Antibody variants against a DprA winged helix domain-containing protein

The target is a DprA winged helix domain-containing protein from Candidatus Wildermuthbacteria, its residues written without a prefix: MITTVFSLTPSEVQAELMRLLLVLSSEGVQEVPFTQALELLHREVGVPERVLASSQEVSVAALELNRKGLIRYEQGILRIRG

The starting antibody Fv has heavy (H:) and light (L:) chains, each numbered sequentially: VH: QVQLVQSGAEVKKPGSSVKVSCKASGGNFSYLRISWVRQAPGQGLEWMGWIKLRYGTTNYAQKFQGRVIITADESSNTAYMELNSLKSEDTAVYYCAKYQYFVNSSSDSSPFSVIDIWGQGTMVTVSS VL: DIVLTQTPLSLPVSLGDQASISCRSSQSLVDSNGNTYLHWYLQKPGQSPKLLIYKVSNRLSGVPDRFSGSGSGTDFTLKISRVEAEDLGVYFCSQTDSSGRLTFGAGTKLELK

Predicted structure:
């Protein structure tokens, strides 16, 4: 049974999170609380039916982006490495 | 800064359709959401619908459901609004407008978006 | 379906007057998190609307402090403590629901007597 209309892979979640952070940075927002990034990601990526990325999935993406040196993820705050 | 540039004014006959374009320039547009809002001469603002450029997801105002088609081309950062079966009361300035994100470092604040950047408007005149 | 009713529709003033514009919602605008997404725009003659105040009372950067917003639930007010010539135009209240759908009030024209 498939109940999810649109499901993202781990690498797709990373890409969407990075895209969101880049948009926010271009609007002058350099530091983003994880909970607010999650809420914005759900609003902008979500299809009408369901939120497609869980808090856990986004947290794993943030940790991986941090490990790659693309962002800094510390104390619940996301920042694009400048 | 993001700028929205709309296509030029149009004169249309009743029963025809119009398609207005809105191109975003300057900045990063990965999660661009665009609303379309119209204003008849001497009248107020009327929301028609929005589109998320990333996946083409739309939401239409009930009044325009079935007559409006909002589309996007993410590769060109352009949104389109097509209004069908035009009547004289569709004579108006049509605006596209971009949502701005607000994020706050305060722990008790929720993020939100609100329309902040508007295109210059496109006058559409429907007359026989 | 949320309806925003603005009063008055026309507000003649002299420069330096205090102005007060009301926006009433057909239902409470407080969401489940306690947020109220009621905003105020100014449209000057020949221009596109511009955001002045977001979430009831927050002035956008660059908006003079003579503008203040207040209210809760269904009743909201925009006040201008001392009207200047640059403040003339049409003021709209607007609300945004959880899916990003918008409603606008009919507008209040602030104009010289």
């Amino acid at each position: 049974m498939i109940t999810t209309v649109f499901s993202l892979t781990p690498s797709e979640v990373q890409a969407e999170l990075m895209r969101l952070l880049l948009v926010l940075s271009s609007e002058g927002v350099q530091e983003v609380p994880f909970t607010q990034a999650l809420e914005l990601l759900h609003r902008e990526v979500g299809v009408p039916e369901r939120v497609l990325a869980s808090s856990q999935e986004v947290s794993v993406a943030a940790l991986e982006l941090n490990r790659k040196g693309l962002i800094r993820y510390e104390q619940g705050i996301l920042r694009i490495r400048g | 800064q993001v700028q929205l540039v709309q296509s030029g004014a149009e004169v249309k006959k009743p029963g025809s359709s119009v398609k207005v374009s809105c191109k975003a320039s300057g900045g990063n547009f990965s999660y661009l959401r665009i609303s379309w809002v119209r204003q008849a001469p001497g009248q107020g603002l009327e929301w028609m619908g929005w589109i998320k450029l990333r996946y083409g997801t739309t939401n239409y105002a009930q009044k325009f459901q079935g007559r409006v088609i909002i589309t996007a081309d993410e590769s060109s950062n352009t949104a389109y609004m097509e209004l069908n079966s035009l009547k004289s009361e569709d004579t108006a300035v049509y605006y596209c407008a971009k949502y701005q994100y607000f994020v706050n470092s305060s722990s008790d604040s929720s993020p939100f978006s609100v329309i902040d950047i508007w295109g210059q408007g496109t006058m559409v005149t429907v007359s026989s | 379906d949320i309806v925003l009713t603005q009063t008055p529709l026309s507000l003649p003033v002299s420069l330096g007057d205090q102005a007060s514009i009301s926006c009433r919602s057909s239902q409470s605008l407080v969401d489940s998190n306690g947020n109220t997404y009621l905003h105020w725009y100014l449209q000057k003659p020949g221009q596109s609307p511009k955001l002045l105040i977001y979430k009831v009372s927050n002035r956008l950067s660059g908006v003079p402090d003579r503008f203040s917003g207040s209210g809760s639930g269904t009743d909201f007010t925009l006040k201008i403590s001392r009207v200047e010539a640059e403040d003339l135009g049409v003021y709209f209240c607007s609300q945004t629901d959880s899916s990003g759908r918008l409603t606008f009030g009919a507008g209040t024209k602030l104009e010289l007597k």

All structures and binding outcomes here are computed predictions, not measurements.

1. With H:Y31D/H:K52R, predicted binding suffers greatly relative to the starting design. Originally, H:Tyr31 hydrogen-bonds to Glu16 and lies against Arg19, Leu20 and Val45, while H:Lys52 bonds to the backbone of Arg43 and Gly46. The variant cannot be placed reliably on the target. Aspartate plausibly suits this partly hydrophobic site beside Glu16 poorly, but the two changes cannot be separated.

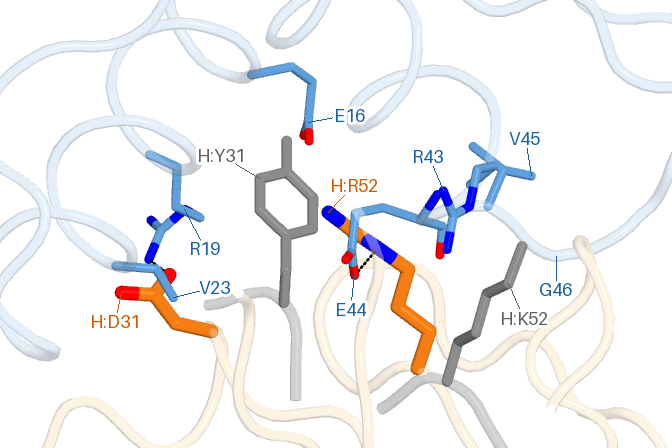
H:Y31D/H:K52R near Glu16, Arg19, Arg43 and Val45, with old side chains gray, new ones orange and target residues blue. Dashes in these pictures mark polar contacts in a single prediction; the description keeps to bonds found in a majority of the models.

2. Versus the starting design, the H:Y101R variant is predicted to be the stronger binder. Tyrosine rests on Val23, Leu24 and Glu44, whereas arginine touches Leu40 and forms salt bridges with both Glu27 and Glu44. Pairing with two acidic residues seems to outweigh the lost bridge from H:Arg33 to Glu44. This becomes the best design so far.

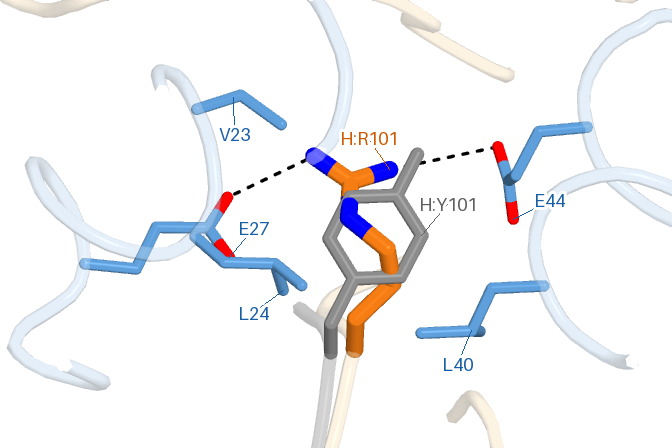
H:Y101R with Val23, Leu24, Glu27, Leu40 and Glu44.

3. The H:R101K/H:N104Q variant is expected to leave the antibody much less able to bind. H:Gln104 keeps the backbone hydrogen bond to Gln36, but H:Lys101 lies against Leu24, Leu40 and Glu44 without either salt bridge. Positive charge alone may be insufficient, since arginine's broad guanidinium group engages two carboxylates more readily than lysine's amine.

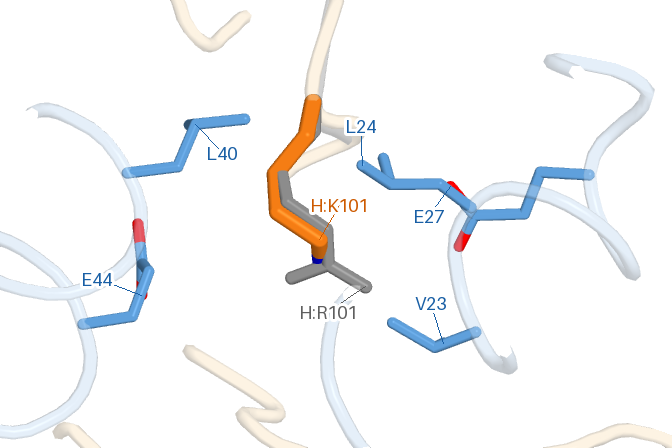
H:R101K with Leu24, Glu27, Leu40 and Glu44.

4. For H:S30Q/H:S107G, the computed effect on binding is unfavorable. H:Gln30 adds a hydrogen bond to Arg19, but H:Gly107 gives up serine's backbone bond to Thr35 and most of its contact with Pro33. H:Ser106 also loses its bond to Gln36, and H:Asn28 leaves Val23. Glycine may loosen the loop, though either change could be responsible.

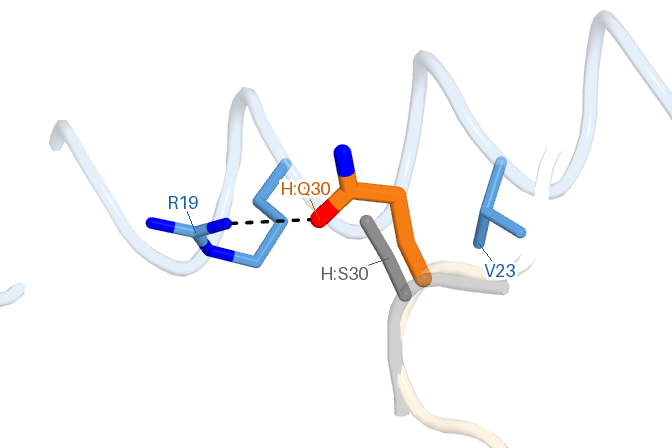
H:S30Q beside Arg19 and Val23.

5. Following H:S30I, modelled affinity decreases relative to the best design so far. Isoleucine touches Arg19 and Val23 just as serine does, but H:Asn28 loses Val23 and Ser26, and H:Ser107 loses its bond to Thr35. Both larger residues tried at H:30 coincide with H:Asn28 leaving Val23, which suggests that a small one fits better.

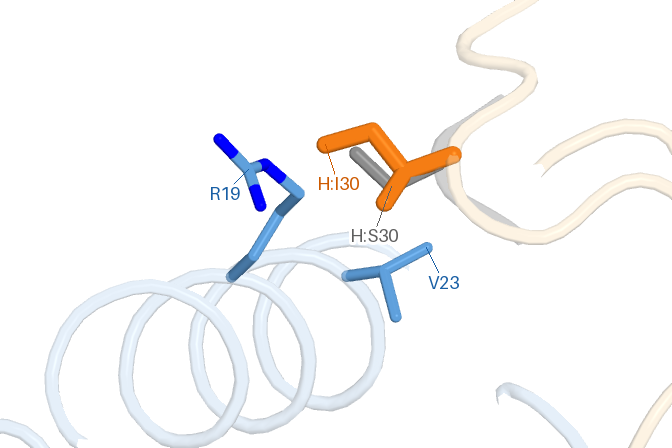
H:S30I beside Arg19 and Val23.

6. The H:P111Q variant's predicted grip is far looser than before. H:Pro111, in the third heavy-chain binding loop (CDR-H3), nestles against Gln36, Glu39 and Leu40 and bonds through its backbone to Arg43. Glutamine trades all this for a hydrogen bond to Glu39, apparently a poor substitute for the ring's fit against the helix.

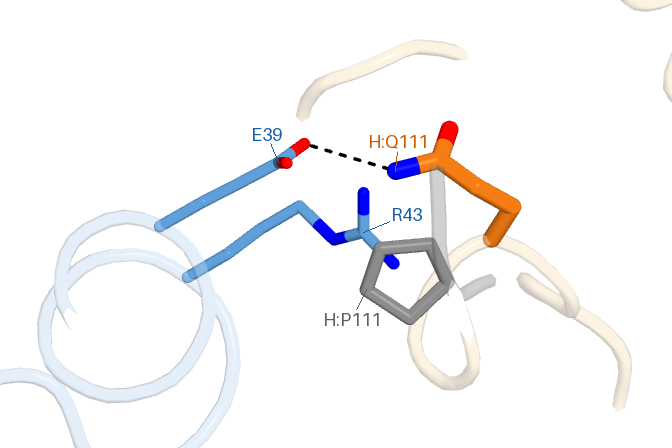
H:P111Q near Glu39 and Arg43, with the earlier binder superimposed on the new pose.

7. With H:Y31F/H:N104S, predicted binding improves. Phenylalanine gives up the hydrogen bonds to Glu16 but still touches it, along with Arg19, Leu20, Glu44 and Val45, so the hydroxyl appears dispensable. H:Ser104 preserves the backbone bond to Gln36, while H:Arg54 gains contact with Arg19 and H:Arg101 with Val23. Neither change can be credited alone, and both are carried forward.

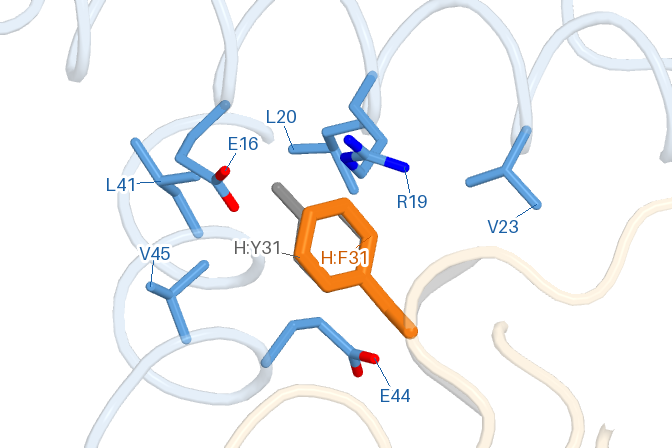
H:Y31F among Glu16, Arg19, Leu20, Glu44 and Val45.

8. Versus the best design so far, H:F31Y/H:R101L is predicted to be the weaker binder. Tyrosine regains its bonds to Glu16, while leucine touches Leu24, Leu40 and Glu44 but cannot form salt bridges. Losing arginine's bridges is the likelier cause, even though H:Arg33 and H:Lys98 now pair with Glu44 and Glu27, respectively.

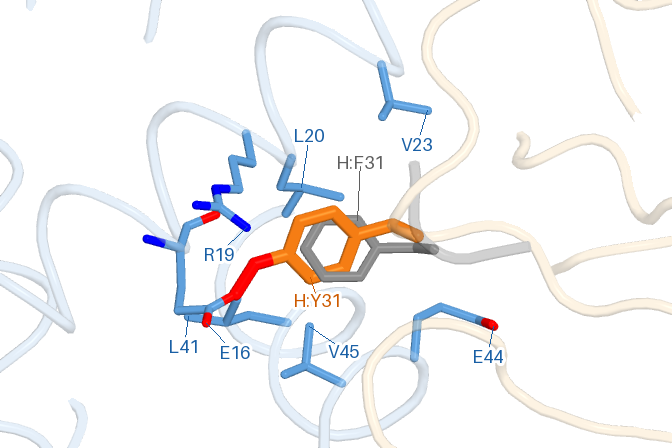
H:F31Y among Glu16, Arg19, Leu20 and Val45.

9. The H:P111I variant is expected to leave the antibody far less able to bind. Isoleucine retains Leu40 and the backbone bond to Arg43 and reaches Leu24, but loses Gln36 and Glu39. With polar and hydrophobic replacements both faring badly, proline's compact shape and constrained backbone probably matter.

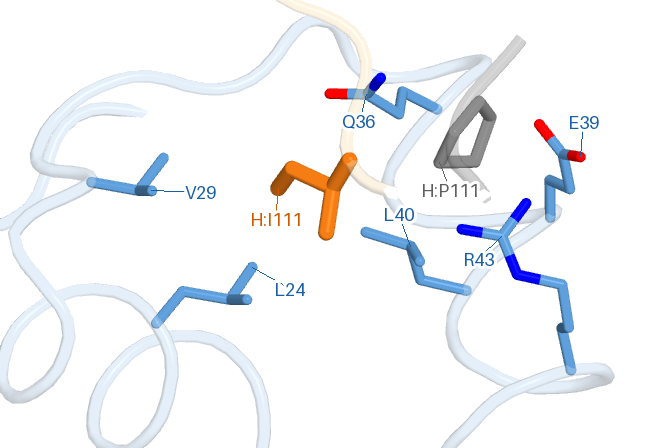
H:P111I with Leu24, Gln36, Glu39, Leu40 and Arg43.

10. For H:F31W/H:S110E, the computed effect on binding is strongly unfavorable. No dependable structure of the complex emerges, so the new contacts are unknown. Tryptophan may be too large for phenylalanine's site, or glutamate may be repelled by Glu39, which H:Ser110 only grazes.

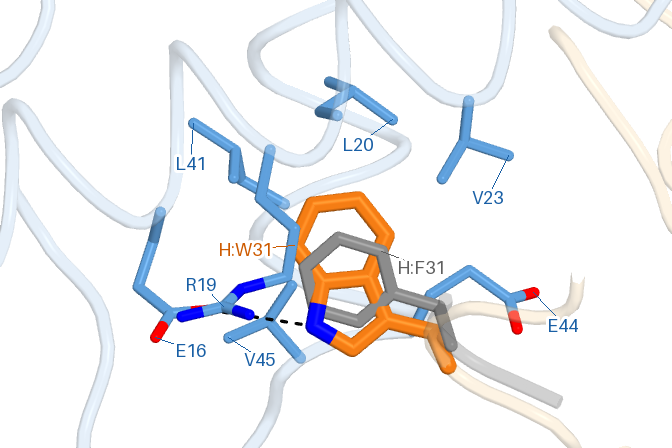
H:F31W near Glu16, Arg19, Leu20 and Val45.

11. Following H:F31Y/H:S107P, modelled affinity is roughly maintained, and neither change is kept. Tyrosine restores the bonds to Glu16, and proline keeps the backbone bond to Thr35 while losing Pro33. Unless the effects cancel, tyrosine and phenylalanine serve about equally well at H:31.

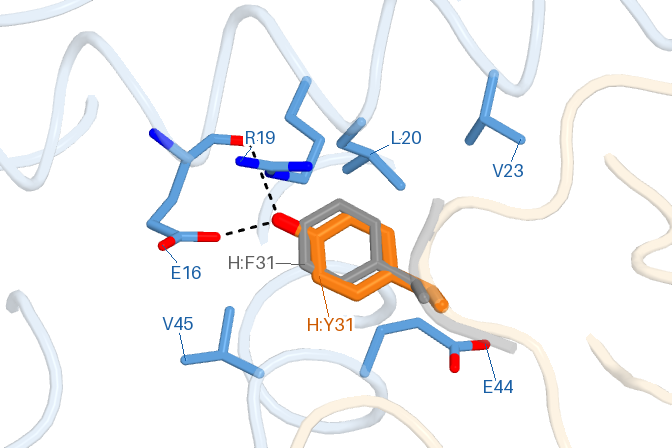
H:F31Y with Glu16, Arg19, Leu20, Glu44 and Val45.

12. The H:D116A variant's predicted grip is about as tight as before, and the change is not kept. Neither residue makes lasting contact with the target. Elsewhere, Glu27 exchanges a hydrogen bond with H:Gln100 for a salt bridge with H:Lys98, and H:Ser107 leaves Pro33, shifts that may balance out.

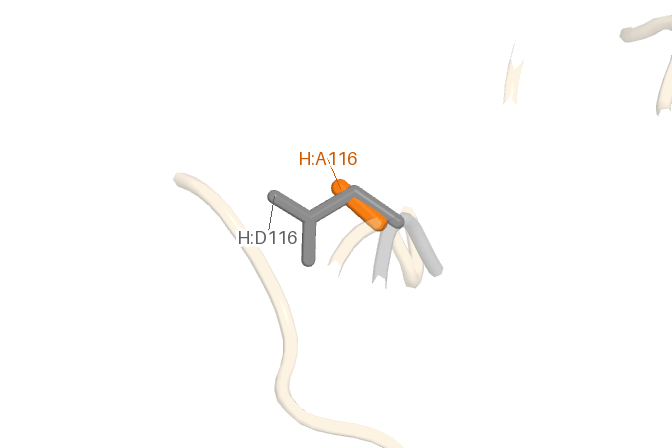
H:D116A, with no target residue near enough to show.

13. With H:F31Q, predicted binding suffers greatly. Glutamine hydrogen-bonds to Glu16 and still touches Leu20 and Val45, but loses Arg19 and Glu44, and the bridge from H:Arg101 to Glu44 disappears. Tyrosine makes the same kinds of bond to Glu16 and is tolerated, so the missing aromatic ring is the likely cause.

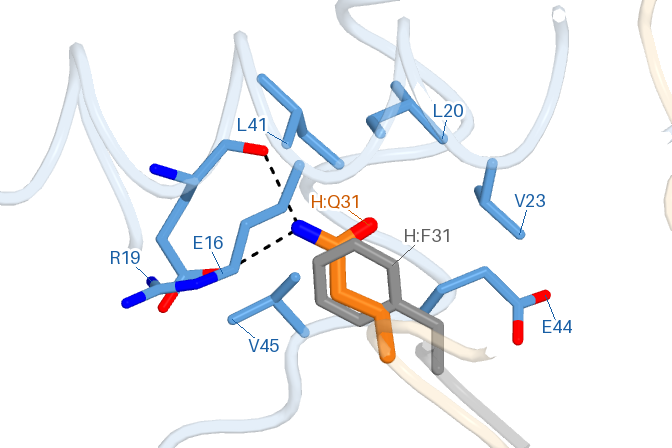
H:F31Q among Glu16, Arg19, Leu20, Glu44 and Val45.

14. Versus the best design so far, H:V103N/H:S106L is predicted to be much the weaker binder. Beforehand, H:Val103 rests on Val29 and the H:Ser106 backbone bonds to Gln36; afterwards, the antibody's placement is too uncertain to assign contacts. A polar amide may suit Val29 poorly, or leucine may disturb the loop.

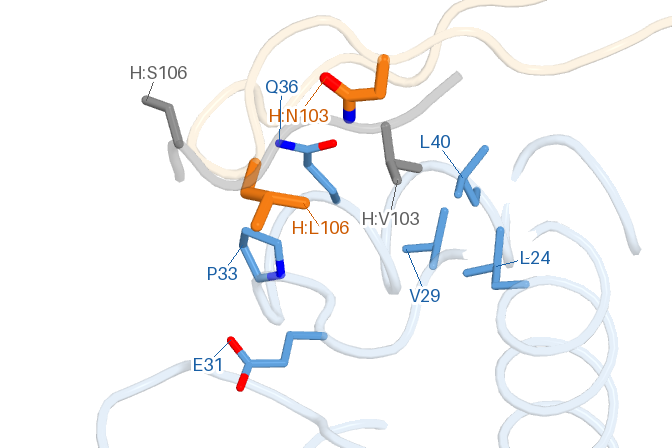
H:V103N/H:S106L superimposed on the earlier design's pose, near Leu24, Val29, Pro33 and Gln36.

15. The H:Y55N/H:S107D variant is expected to leave the antibody about as able to bind, and is not adopted. Asparagine only skims Val45 and Val47, where tyrosine sits closely, while aspartate preserves serine's contacts with Pro33 and Thr35. Both positions seem fairly tolerant, although opposing effects cannot be excluded.

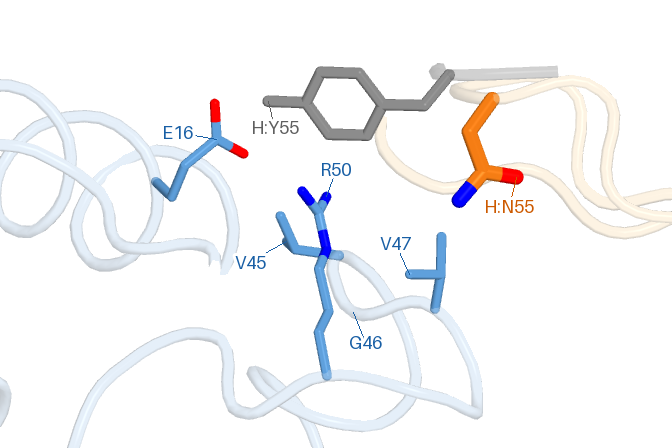
H:Y55N near Val45, Gly46 and Val47.

16. For H:Q100I/H:V114T, the computed effect on binding is favorable, and both changes are kept. Isoleucine lies against Glu27 in place of glutamine's hydrogen bond, and Glu27 gains a salt bridge with H:Lys98 and a bond to the H:Arg101 backbone. Neither residue at H:114 steadily touches the target. The rearrangement around Glu27 may explain the gain, but H:Thr114 could contribute indirectly.

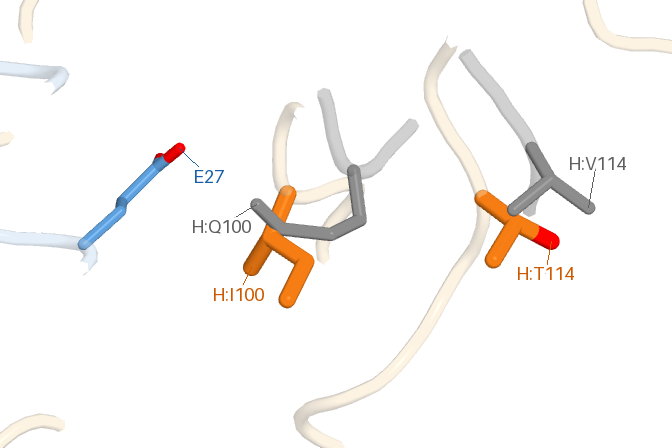
H:Q100I/H:V114T with Glu27.

17. Following H:N28H/H:R101W, modelled affinity decreases sharply relative to the best design so far. Histidine touches Leu22 instead of Val23. Tryptophan spreads over Leu20, Val23, Leu24, Leu40 and Glu44 but forfeits both salt bridges and the backbone bond to Glu27. Broader hydrophobic contact apparently cannot replace them, though histidine may share the blame.

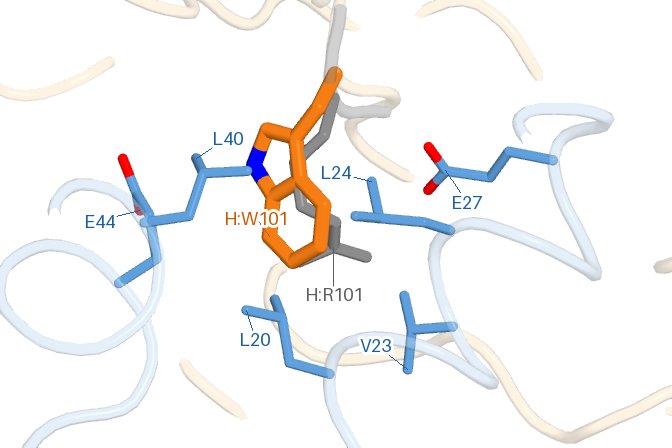
H:R101W among Leu20, Val23, Leu24, Glu27, Leu40 and Glu44.

The best design overall is variant 16, which carries H:Y31F/H:Q100I/H:Y101R/H:N104S/H:V114T. It has a confidently modelled interface and is predicted to bind far better than the starting design.

Its sequence is: VH: QVQLVQSGAEVKKPGSSVKVSCKASGGNFSFLRISWVRQAPGQGLEWMGWIKLRYGTTNYAQKFQGRVIITADESSNTAYMELNSLKSEDTAVYYCAKYIRFVSSSSDSSPFSTIDIWGQGTMVTVSS VL: DIVLTQTPLSLPVSLGDQASISCRSSQSLVDSNGNTYLHWYLQKPGQSPKLLIYKVSNRLSGVPDRFSGSGSGTDFTLKISRVEAEDLGVYFCSQTDSSGRLTFGAGTKLELK

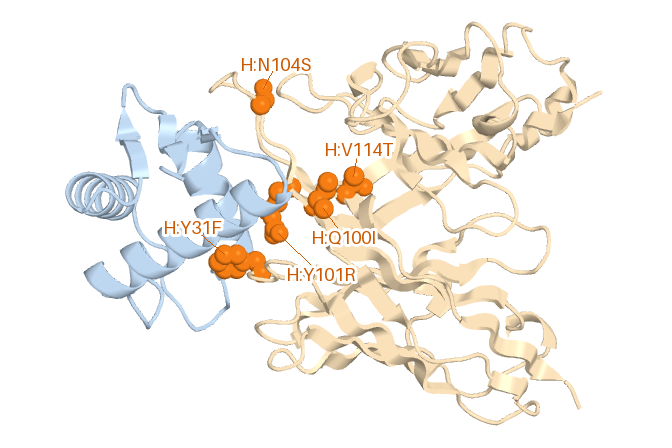
The final complex, with the target pale blue, the antibody pale orange and side chains that differ from the start as orange spheres.

The predictions favor a heavy-chain interface built on three positions: arginine at H:101 to bridge Glu27 and Glu44, phenylalanine or tyrosine at H:31 to cover Arg19, Leu20 and Val45, and proline at H:111 against Gln36, Glu39 and Leu40. Around these, they favor a small serine at H:30 and a CDR-H3 backbone able to hydrogen-bond to Thr35 and Gln36. Paired changes give more tentative support to valine at H:103 against Val29, serine at H:104, and isoleucine at H:100 with threonine at H:114, a combination in which H:Lys98 also pairs with Glu27.

They disfavor replacing H:Arg101, even with lysine, replacing H:Pro111, enlarging H:Ser30, or putting a nonaromatic polar residue at H:31. Tryptophan at H:31 and glutamate at H:110 are also suspect, though tried only together. On this target, a new hydrogen bond is not predicted to repay the loss of a well-fitted ring.